# Mutating a nanobody against UDP-glucose 6-dehydrogenase

The target is UDP-glucose 6-dehydrogenase from Bacillaceae.

Target sequence: MKVTVAGAGYVGLVTSACLAELGHEVTCIDIQKEKIDMLQCGRSPIYEPGLEPLLEKNLHNKQLNFTMNPYDAYSKAELIFIAVGIPEQHDGSADLKYIHVVAHTIAHYIEQDVIVCTKSTVPVGTNELIQQIIDSRKPPNLQAEVVANPGFLREGTAIIDFFHEDRIVIGTSDPKMAAFMEHFYQPLQIPIFKTDIRSAEIIKYASNAFLETKINFINEIASICENAGANIEEVANALGLDRRIGPHVLNSNKMKTNSHYEKTYSY

Starting nanobody, numbered sequentially along the chain: QVQLVESGGGLVQAGGSLRLSCAASGFTDSIVLMAWYRQAPGKEREWVAAILADGDVTKYADSVKGRFTISRDNAKNTVYLQMNSLKPEDTAVYYCYVLNRGRYWGQGTQVTVSA

Predicted complex (target, then binder):
Amino acid sequence: MKVTVAGAGYVGLVTSACLAELGHEVTCIDIQKEKIDMLQCGRSPIYEPGLEPLLEKNLHNKQLNFTMNPYDAYSKAELIFIAVGIPEQHDGSADLKYIHVVAHTIAHYIEQDVIVCTKSTVPVGTNELIQQIIDSRKPPNLQAEVVANPGFLREGTAIIDFFHEDRIVIGTSDPKMAAFMEHFYQPLQIPIFKTDIRSAEIIKYASNAFLETKINFINEIASICENAGANIEEVANALGLDRRIGPHVLNSNKMKTNSHYEKTYSY
Amino acid sequence: QVQLVESGGGLVQAGGSLRLSCAASGFTDSIVLMAWYRQAPGKEREWVAAILADGDVTKYADSVKGRFTISRDNAKNTVYLQMNSLKPEDTAVYYCYVLNRGRYWGQGTQVTVSA
Repeated sequence: MKVTVAGAGYVGLVTSACLAELGHEVTCIDIQKEKIDMLQCGRSPIYEPGLEPLLEKNLHNKQLNFTMNPYDAYSKAELIFIAVGIPEQHDGSADLKYIHVVAHTIAHYIEQDVIVCTKSTVPVGTNELIQQIIDSRKPPNLQAEVVANPGFLREGTAIIDFFHEDRIVIGTSDPKMAAFMEHFYQPLQIPIFKTDIRSAEIIKYASNAFLETKINFINEIASICENAGANIEEVANALGLDRRIGPHVLNSNKMKTNSHYEKTYSY
Repeated sequence: QVQLVESGGGLVQAGGSLRLSCAASGFTDSIVLMAWYRQAPGKEREWVAAILADGDVTKYADSVKGRFTISRDNAKNTVYLQMNSLKPEDTAVYYCYVLNRGRYWGQGTQVTVSA
């Protein structure tokens, strides 16, 4: 399938490399010339285990290409993933500028029916806004349906996570779009949870918030253990054996994830 | 011709151990990702563990974490699953999985854990 990924950040690069490895014809577009030049030489601007070898392999086999040219990226695309950055502004709100630019550019350059998937973590209502932007600017004879498809990749294991996630979340009100996305992801054999757009947007935020709460909890228990002369690793391991709690993010090693990974929207 | 050859399955008592292996041959590119899946009678096939080429990056399903260890020998294109503290619920057909320009599956090897 001809797939376009908008944005060559962390989410965009992992998505592009993994879809190309599955045998899709992938084009990744970004506006930053230096980043695209580096990627076209098979060099990753970010570190993630397994990423650079996948980029090199799929560039060599012509399954993956990088461009700055929106006509080349969008005109023949069958499926478009929006993976552009959503920076936090100084007041804590999301900066949707790149989302607006990408939506406008998609509408201008598409020449066939397309499905547009958001991989970026976006505020509630953002997918509906993207749909409005595209519908107001696309040729009226073309269909461009926006589907929420939030990612749940984690730094350090993102390649494995792409192929072995617990579930794939698809947010749409259109049964045909749900069926298309289900077929597209079928080769992964990952459970697909189909829901409406706004619920899909919230599922992403809720998942990140809950994992963050578990990390904050175990960090507080680690402080108590330190003051009391107790062993945090033994405490965390025993807590994780309780099936109602589980072992995830109770290991203090999560606190040691360091600056080699850029902060991304992989939360 | 791509081949995945699994071995090491069998019958074991609860609390025992088994080591599965899967030799991959016929791939022209380096294998990036290898994994194990399992399918119990009447259930869907489920993921068990995965490993990247460098051998340092692994991930496990919750049901096996702490009991199972995945490893690989890149010189032999072989993936291993060391299964310790086996439980009757680990009884399944275990499948080798390779990702390289698509998905490839082994024939499966039976693991049976008796009480």

All structures and outcomes here are computed predictions, not measurements.

## Leu52 to Val, Leu99 to Asp, Arg101 to Lys

Mutating the nanobody's leucine 52 to valine, leucine 99 to aspartate and arginine 101 to lysine is predicted to be strongly unfavorable for binding. The candidate has no reliable pose, so we can only reason from the starting structure. There, Leu52 in CDR2 rests on the target's Pro49, Ile159 and Ile160, while Leu99 in CDR3 lies against its Glu21 and Phe163. Valine has less reach, and aspartate would bring a negative charge beside a glutamate.

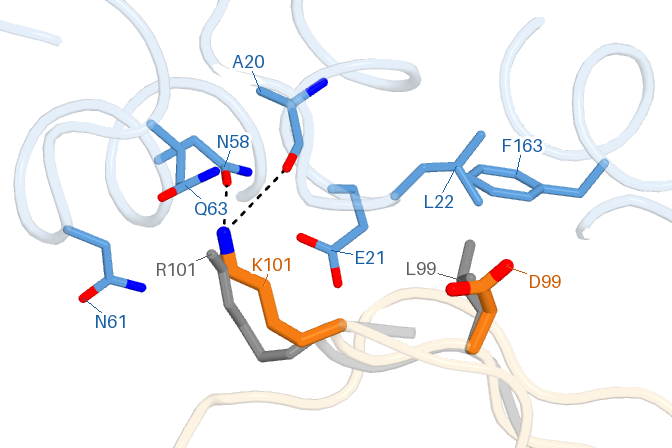
Arginine 101 to lysine and leucine 99 to aspartate near target Glu21, Asn61 and Phe163, with old side chains gray, new ones orange and target residues blue. Dashes in these pictures mark polar contacts in a single prediction; the text follows the consensus of the predictions, so the two can differ.

## Ala50 to Glu, Arg103 to Lys

Incorporating alanine 50 to glutamate and arginine 103 to lysine is expected to reduce affinity sharply. Again the model cannot place the nanobody with confidence. Ala50 in CDR2 sits against target His164, perhaps leaving little room for a carboxylate. Lysine keeps the charge of Arg103 in CDR3 but may not reproduce its hydrogen bond to the backbone of target Pro187.

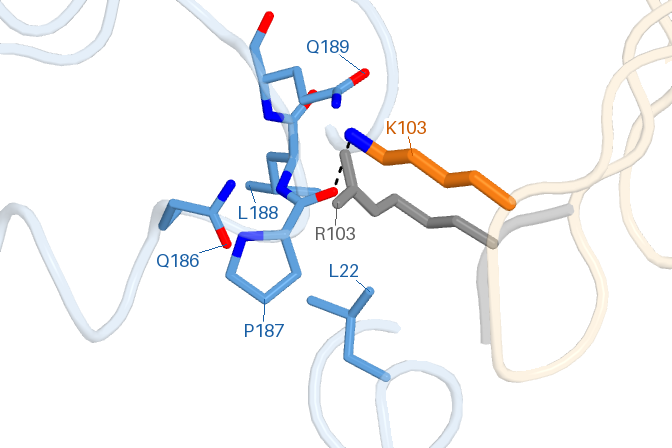
Arginine 103 to lysine near target Pro187 and Gln189.

## Val57 to Tyr, Lys59 to Trp

Valine 57 to tyrosine with lysine 59 to tryptophan produces a large predicted loss in binding. No convincing complex emerges. In the starting CDR2, Val57 touches target Pro49 and Thr157, and Lys59 lies across target Ile160 and forms a salt bridge with Asp161. Tryptophan cannot make that bridge, and two big rings may crowd the loop.

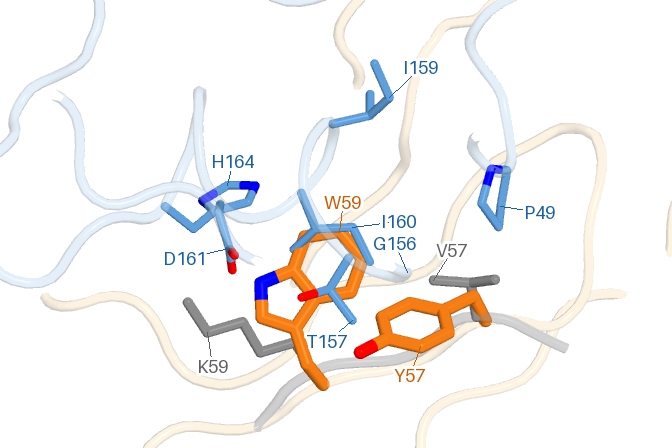
Lysine 59 to tryptophan and valine 57 to tyrosine, overlaid on the earlier pose near target Pro49, Ile160 and Asp161.

## Gly55 to Ser, Asn100 to Ala

Glycine 55 to serine with asparagine 100 to alanine is favorable for predicted binding, and this becomes the best design so far. Ser55 in CDR2 only grazes target Pro49, and Ala100 in CDR3 gives up a hydrogen bond to target Lys57. The nanobody's Asp29 and Gly102 also lose hydrogen bonds, but its Val32 and Leu33 gain packing against target Glu21 and His164, respectively. Closer seating of CDR1 may be the benefit, though the contacts do not clearly explain it.

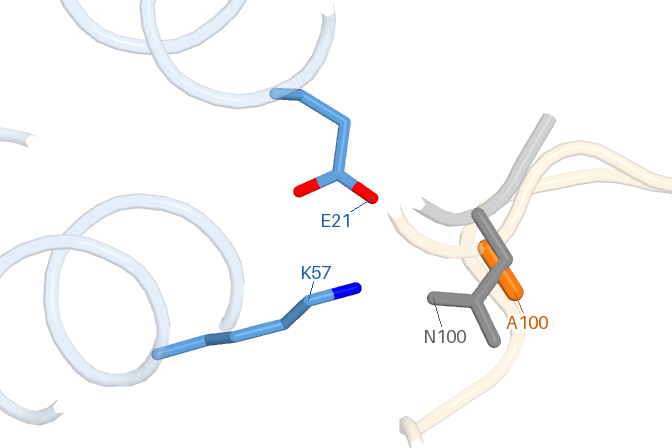
Asparagine 100 to alanine beside target Glu21 and Lys57.

## Ser30 to Ile, Leu99 to Ile

Incorporating serine 30 to isoleucine and leucine 99 to isoleucine is predicted to reduce affinity. Position 30 in CDR1 bonds to target Lys57 through its backbone, so that contact survives. Ile99 keeps target Phe163 but loses Glu21, suggesting that the position of the side chain's branch matters. The previous design stands.

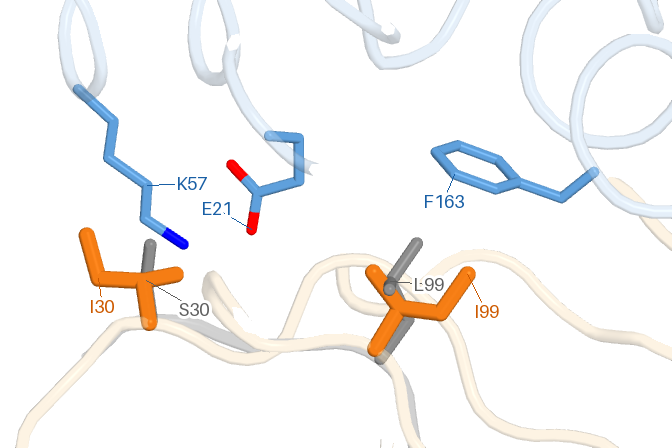
Leucine 99 to isoleucine and serine 30 to isoleucine near target Glu21, Lys57 and Phe163.

## Asp29 to Trp, Leu99 to Tyr, Arg103 to Trp

Introduced into the best design so far, aspartate 29 to tryptophan, leucine 99 to tyrosine and arginine 103 to tryptophan produce a large computed loss in binding. Trp29 in CDR1 abandons target Lys57, and Tyr99 trades target Glu21 for Leu22. Trp103 still lies on target Pro187 but no longer bonds to its backbone. The added aromatic surface apparently does not repay these losses.

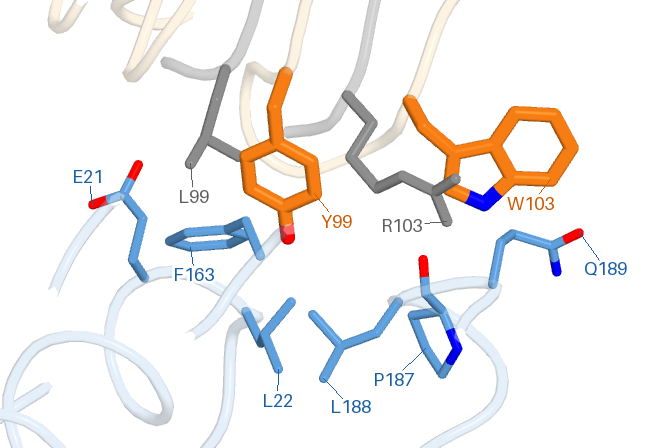
Leucine 99 to tyrosine and arginine 103 to tryptophan near target Leu22, Phe163 and Pro187.

## Leu33 to Lys, Arg101 to Trp

Leucine 33 to lysine with arginine 101 to tryptophan is predicted to be very unfavorable for binding. The pose becomes uncertain. Leu33 in CDR1 had been nestled against target Phe163 and His164, where burying a charge would probably be costly. Tryptophan may also be too bulky for position 101, whose backbone bonds to target Glu21.

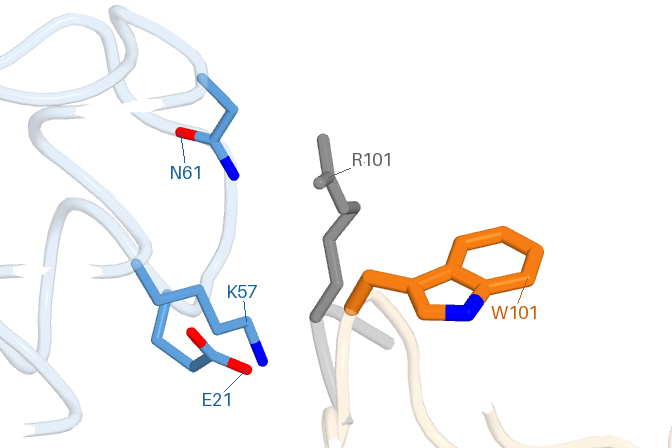
Arginine 101 to tryptophan, overlaid on the earlier pose near target Glu21 and Asn61.

## Leu33 to Met, Arg103 to Asp

Incorporating leucine 33 to methionine and arginine 103 to aspartate is expected to weaken binding greatly. Met33 keeps leucine's partners and adds target Ile160. Asp103, however, is short and cannot donate a hydrogen bond from its side chain, and it scarcely reaches target Pro187. That makes it the likelier culprit, although CDR2 also loses contacts with target Thr157 and His164.

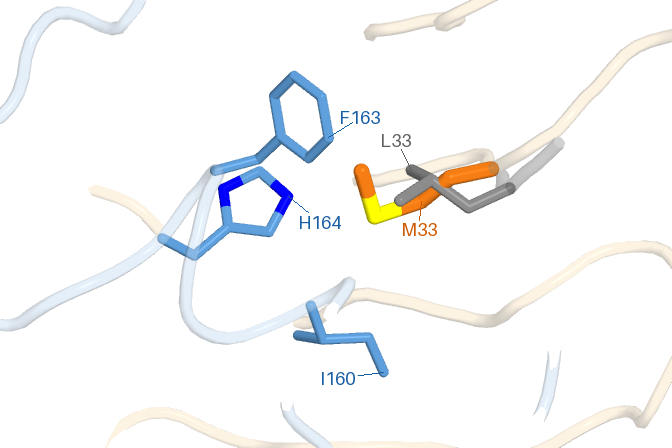
Leucine 33 to methionine against target Ile160, Phe163 and His164.

## Arg101 to Gly, Arg103 to Gln

Arginine 101 to glycine with arginine 103 to glutamine produces a predicted gain in binding, and both are carried forward. Gly101 loses the packing on target Asn61 but keeps the backbone bond to Glu21, and the neighboring Gly102 recovers its own bond to that target residue. Gln103 preserves the bond to target Pro187 and now leans on Leu22. Neither positive charge seems necessary, and the trimmer loop may settle more easily.

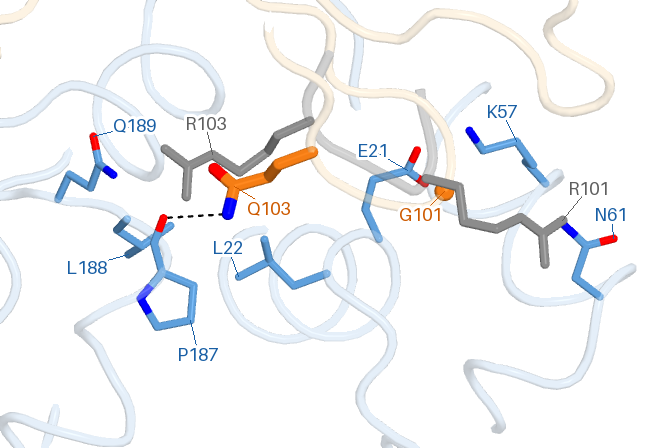
Arginine 101 to glycine and arginine 103 to glutamine near target Glu21, Leu22 and Pro187.

## Asp29 to Tyr, Leu33 to Gly, Leu99 to His

Mutating aspartate 29 to tyrosine, leucine 33 to glycine and leucine 99 to histidine is strongly unfavorable for modelled binding. The candidate finds no dependable pose. It removes a salt bridge that Asp29 now makes with target Lys57, strips away the lightly engaged Leu33 side chain, and puts a polar ring beside target Phe163. Any of these could contribute.

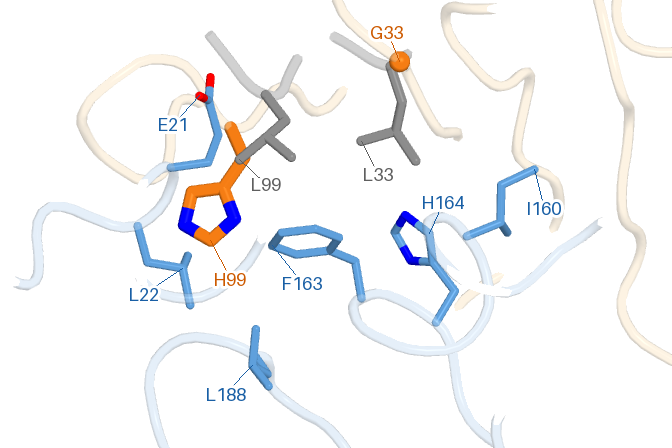
Leucine 99 to histidine and leucine 33 to glycine, overlaid on the earlier pose near target Glu21, Ile160 and Phe163.

## Val32 to Asn, Val57 to Ile, Tyr97 to Trp

Incorporating valine 32 to asparagine, valine 57 to isoleucine and tyrosine 97 to tryptophan is predicted to boost affinity, giving a new best design so far. Asn32 in CDR1 lets go of target Glu21 but keeps Leu54 and adds a hydrogen bond to Lys57. In CDR3, Tyr97 had touched only target His164, whereas the broader Trp97 also covers Phe163. The nanobody's Ile57 retains target Pro49 but loses Thr157. The new bond and wider aromatic contact are both plausible sources of the gain.

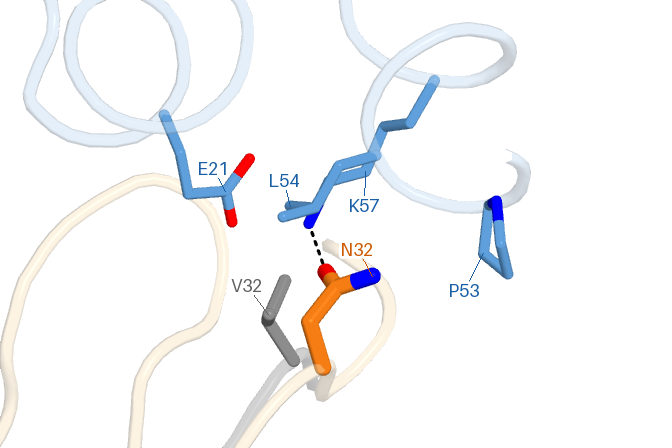
Valine 32 to asparagine near target Leu54 and Lys57.

## Leu33 to Phe, Leu99 to Phe

Introduced into the best design so far, leucine 33 to phenylalanine and leucine 99 to phenylalanine produce a steep drop in predicted binding. The docking is no longer well defined. Both leucines touch target Phe163, as does the nanobody's Trp97, so two more rigid rings may overfill the space.

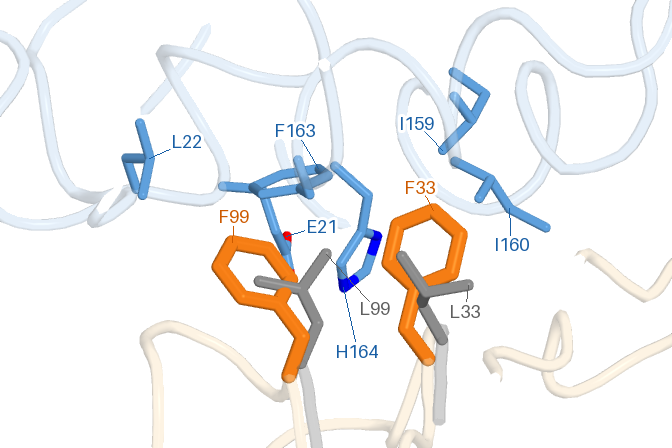
Leucine 33 to phenylalanine and leucine 99 to phenylalanine around target Ile160 and Phe163.

## Ser30 to Asn, Ala50 to Pro, Gly101 to Asp

Serine 30 to asparagine, alanine 50 to proline and glycine 101 to aspartate are together predicted to be unfavorable for binding. The contacts do not explain this: positions 30 and 101 keep their backbone bonds, and Pro50 adds target His164 to its contact with Ile160. Proline might strain its strand, or Asp101 might be repelled by target Glu21. None is kept.

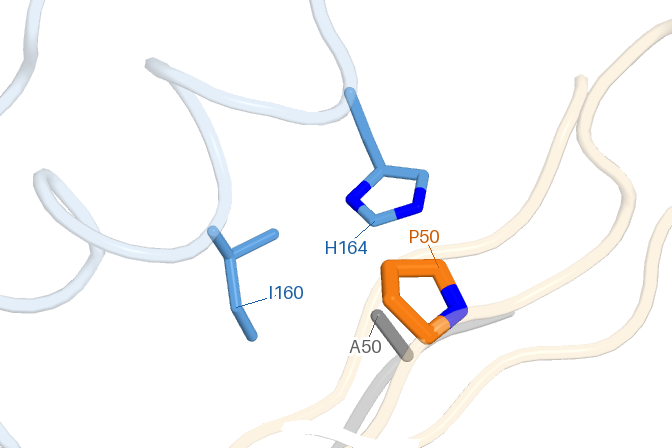
Alanine 50 to proline beside target Ile160 and His164.

## Asn32 to Tyr, Trp97 to Tyr

Incorporating asparagine 32 to tyrosine and tryptophan 97 to tyrosine is expected to reduce affinity substantially. Tyr32 reaches target Ile159 and the Gly50 backbone but loses the bond to Lys57. Tyr97 merely brushes target Phe163, and the nanobody's Leu33, Ala50 and Leu52 all shed contacts. Perhaps the long Tyr32 props the surfaces apart while the smaller ring at 97 leaves a gap.

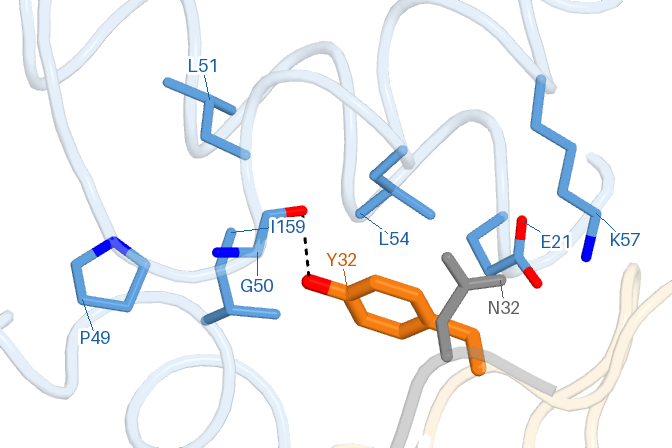
Asparagine 32 to tyrosine among target Gly50, Leu54, Lys57 and Ile159.

## Thr58 to Arg, Leu99 to Tyr

Threonine 58 to arginine with leucine 99 to tyrosine produces a large computed loss in binding. No trustworthy pose results. Thr58 in CDR2 had only skimmed target Thr157 and Ile160, while Leu99 lay against Glu21 and Phe163. Suspicion falls on another ring at position 99, though the long, charged arginine could also interfere.

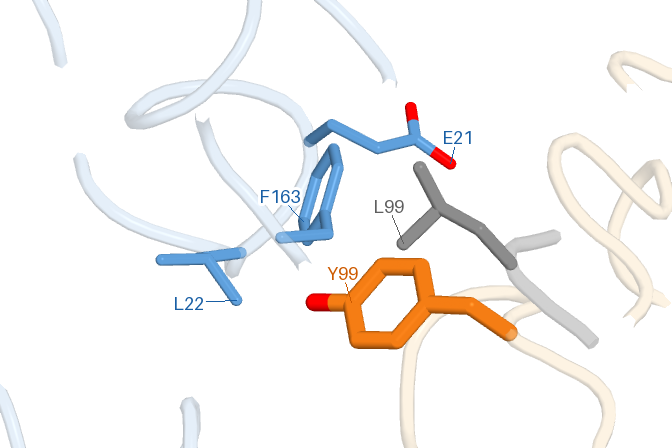
Leucine 99 to tyrosine near target Glu21, Leu22 and Phe163.

## What the target wants from a binder

The best design overall carries Asn32, Ser55, Ile57, Trp97, Ala100, Gly101 and Gln103. It has a confidently modelled interface and is predicted to bind far better than the starting nanobody.

Final sequence: QVQLVESGGGLVQAGGSLRLSCAASGFTDSINLMAWYRQAPGKEREWVAAILADSDITKYADSVKGRFTISRDNAKNTVYLQMNSLKPEDTAVYYCWVLAGGQYWGQGTQVTVSA

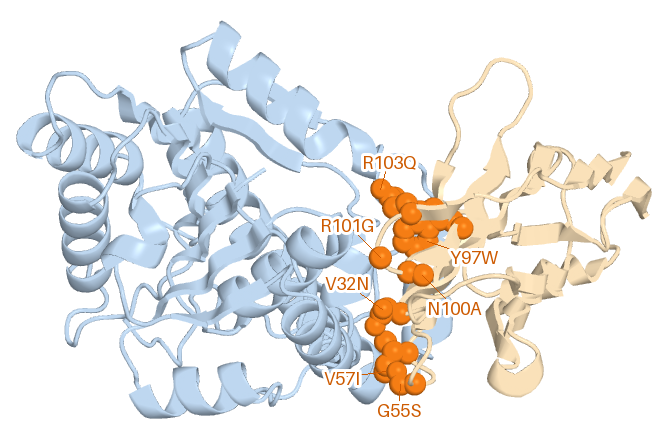
The final complex, with the target pale blue, the nanobody pale orange and the mutated side chains as orange spheres.

The predictions favor closely fitted, nonpolar side chains over the target's Ile160, Phe163 and His164: leucines at nanobody positions 33 and 99, alanine at 50 and tryptophan at 97, supported by framework Tyr37 and Trp47. The nanobody's Leu52 and Ile57 extend this surface to target Pro49.

Around that core, they favor well-placed polar groups, with Asn32 bonding to target Lys57, Lys59 to Asp161, Asp62 to His248 and Gln103 to the Pro187 backbone. Small residues suit nanobody positions 100 to 102, where the two glycines hold target Glu21 through their backbones.

They argue against extra rings or buried charges around target Phe163, acidic side chains near target Glu21, and losing the hydrogen bond from nanobody position 103. Every candidate that replaces Leu33 or Leu99 fares worse, but since no mutation is tested alone, each preference remains an inference.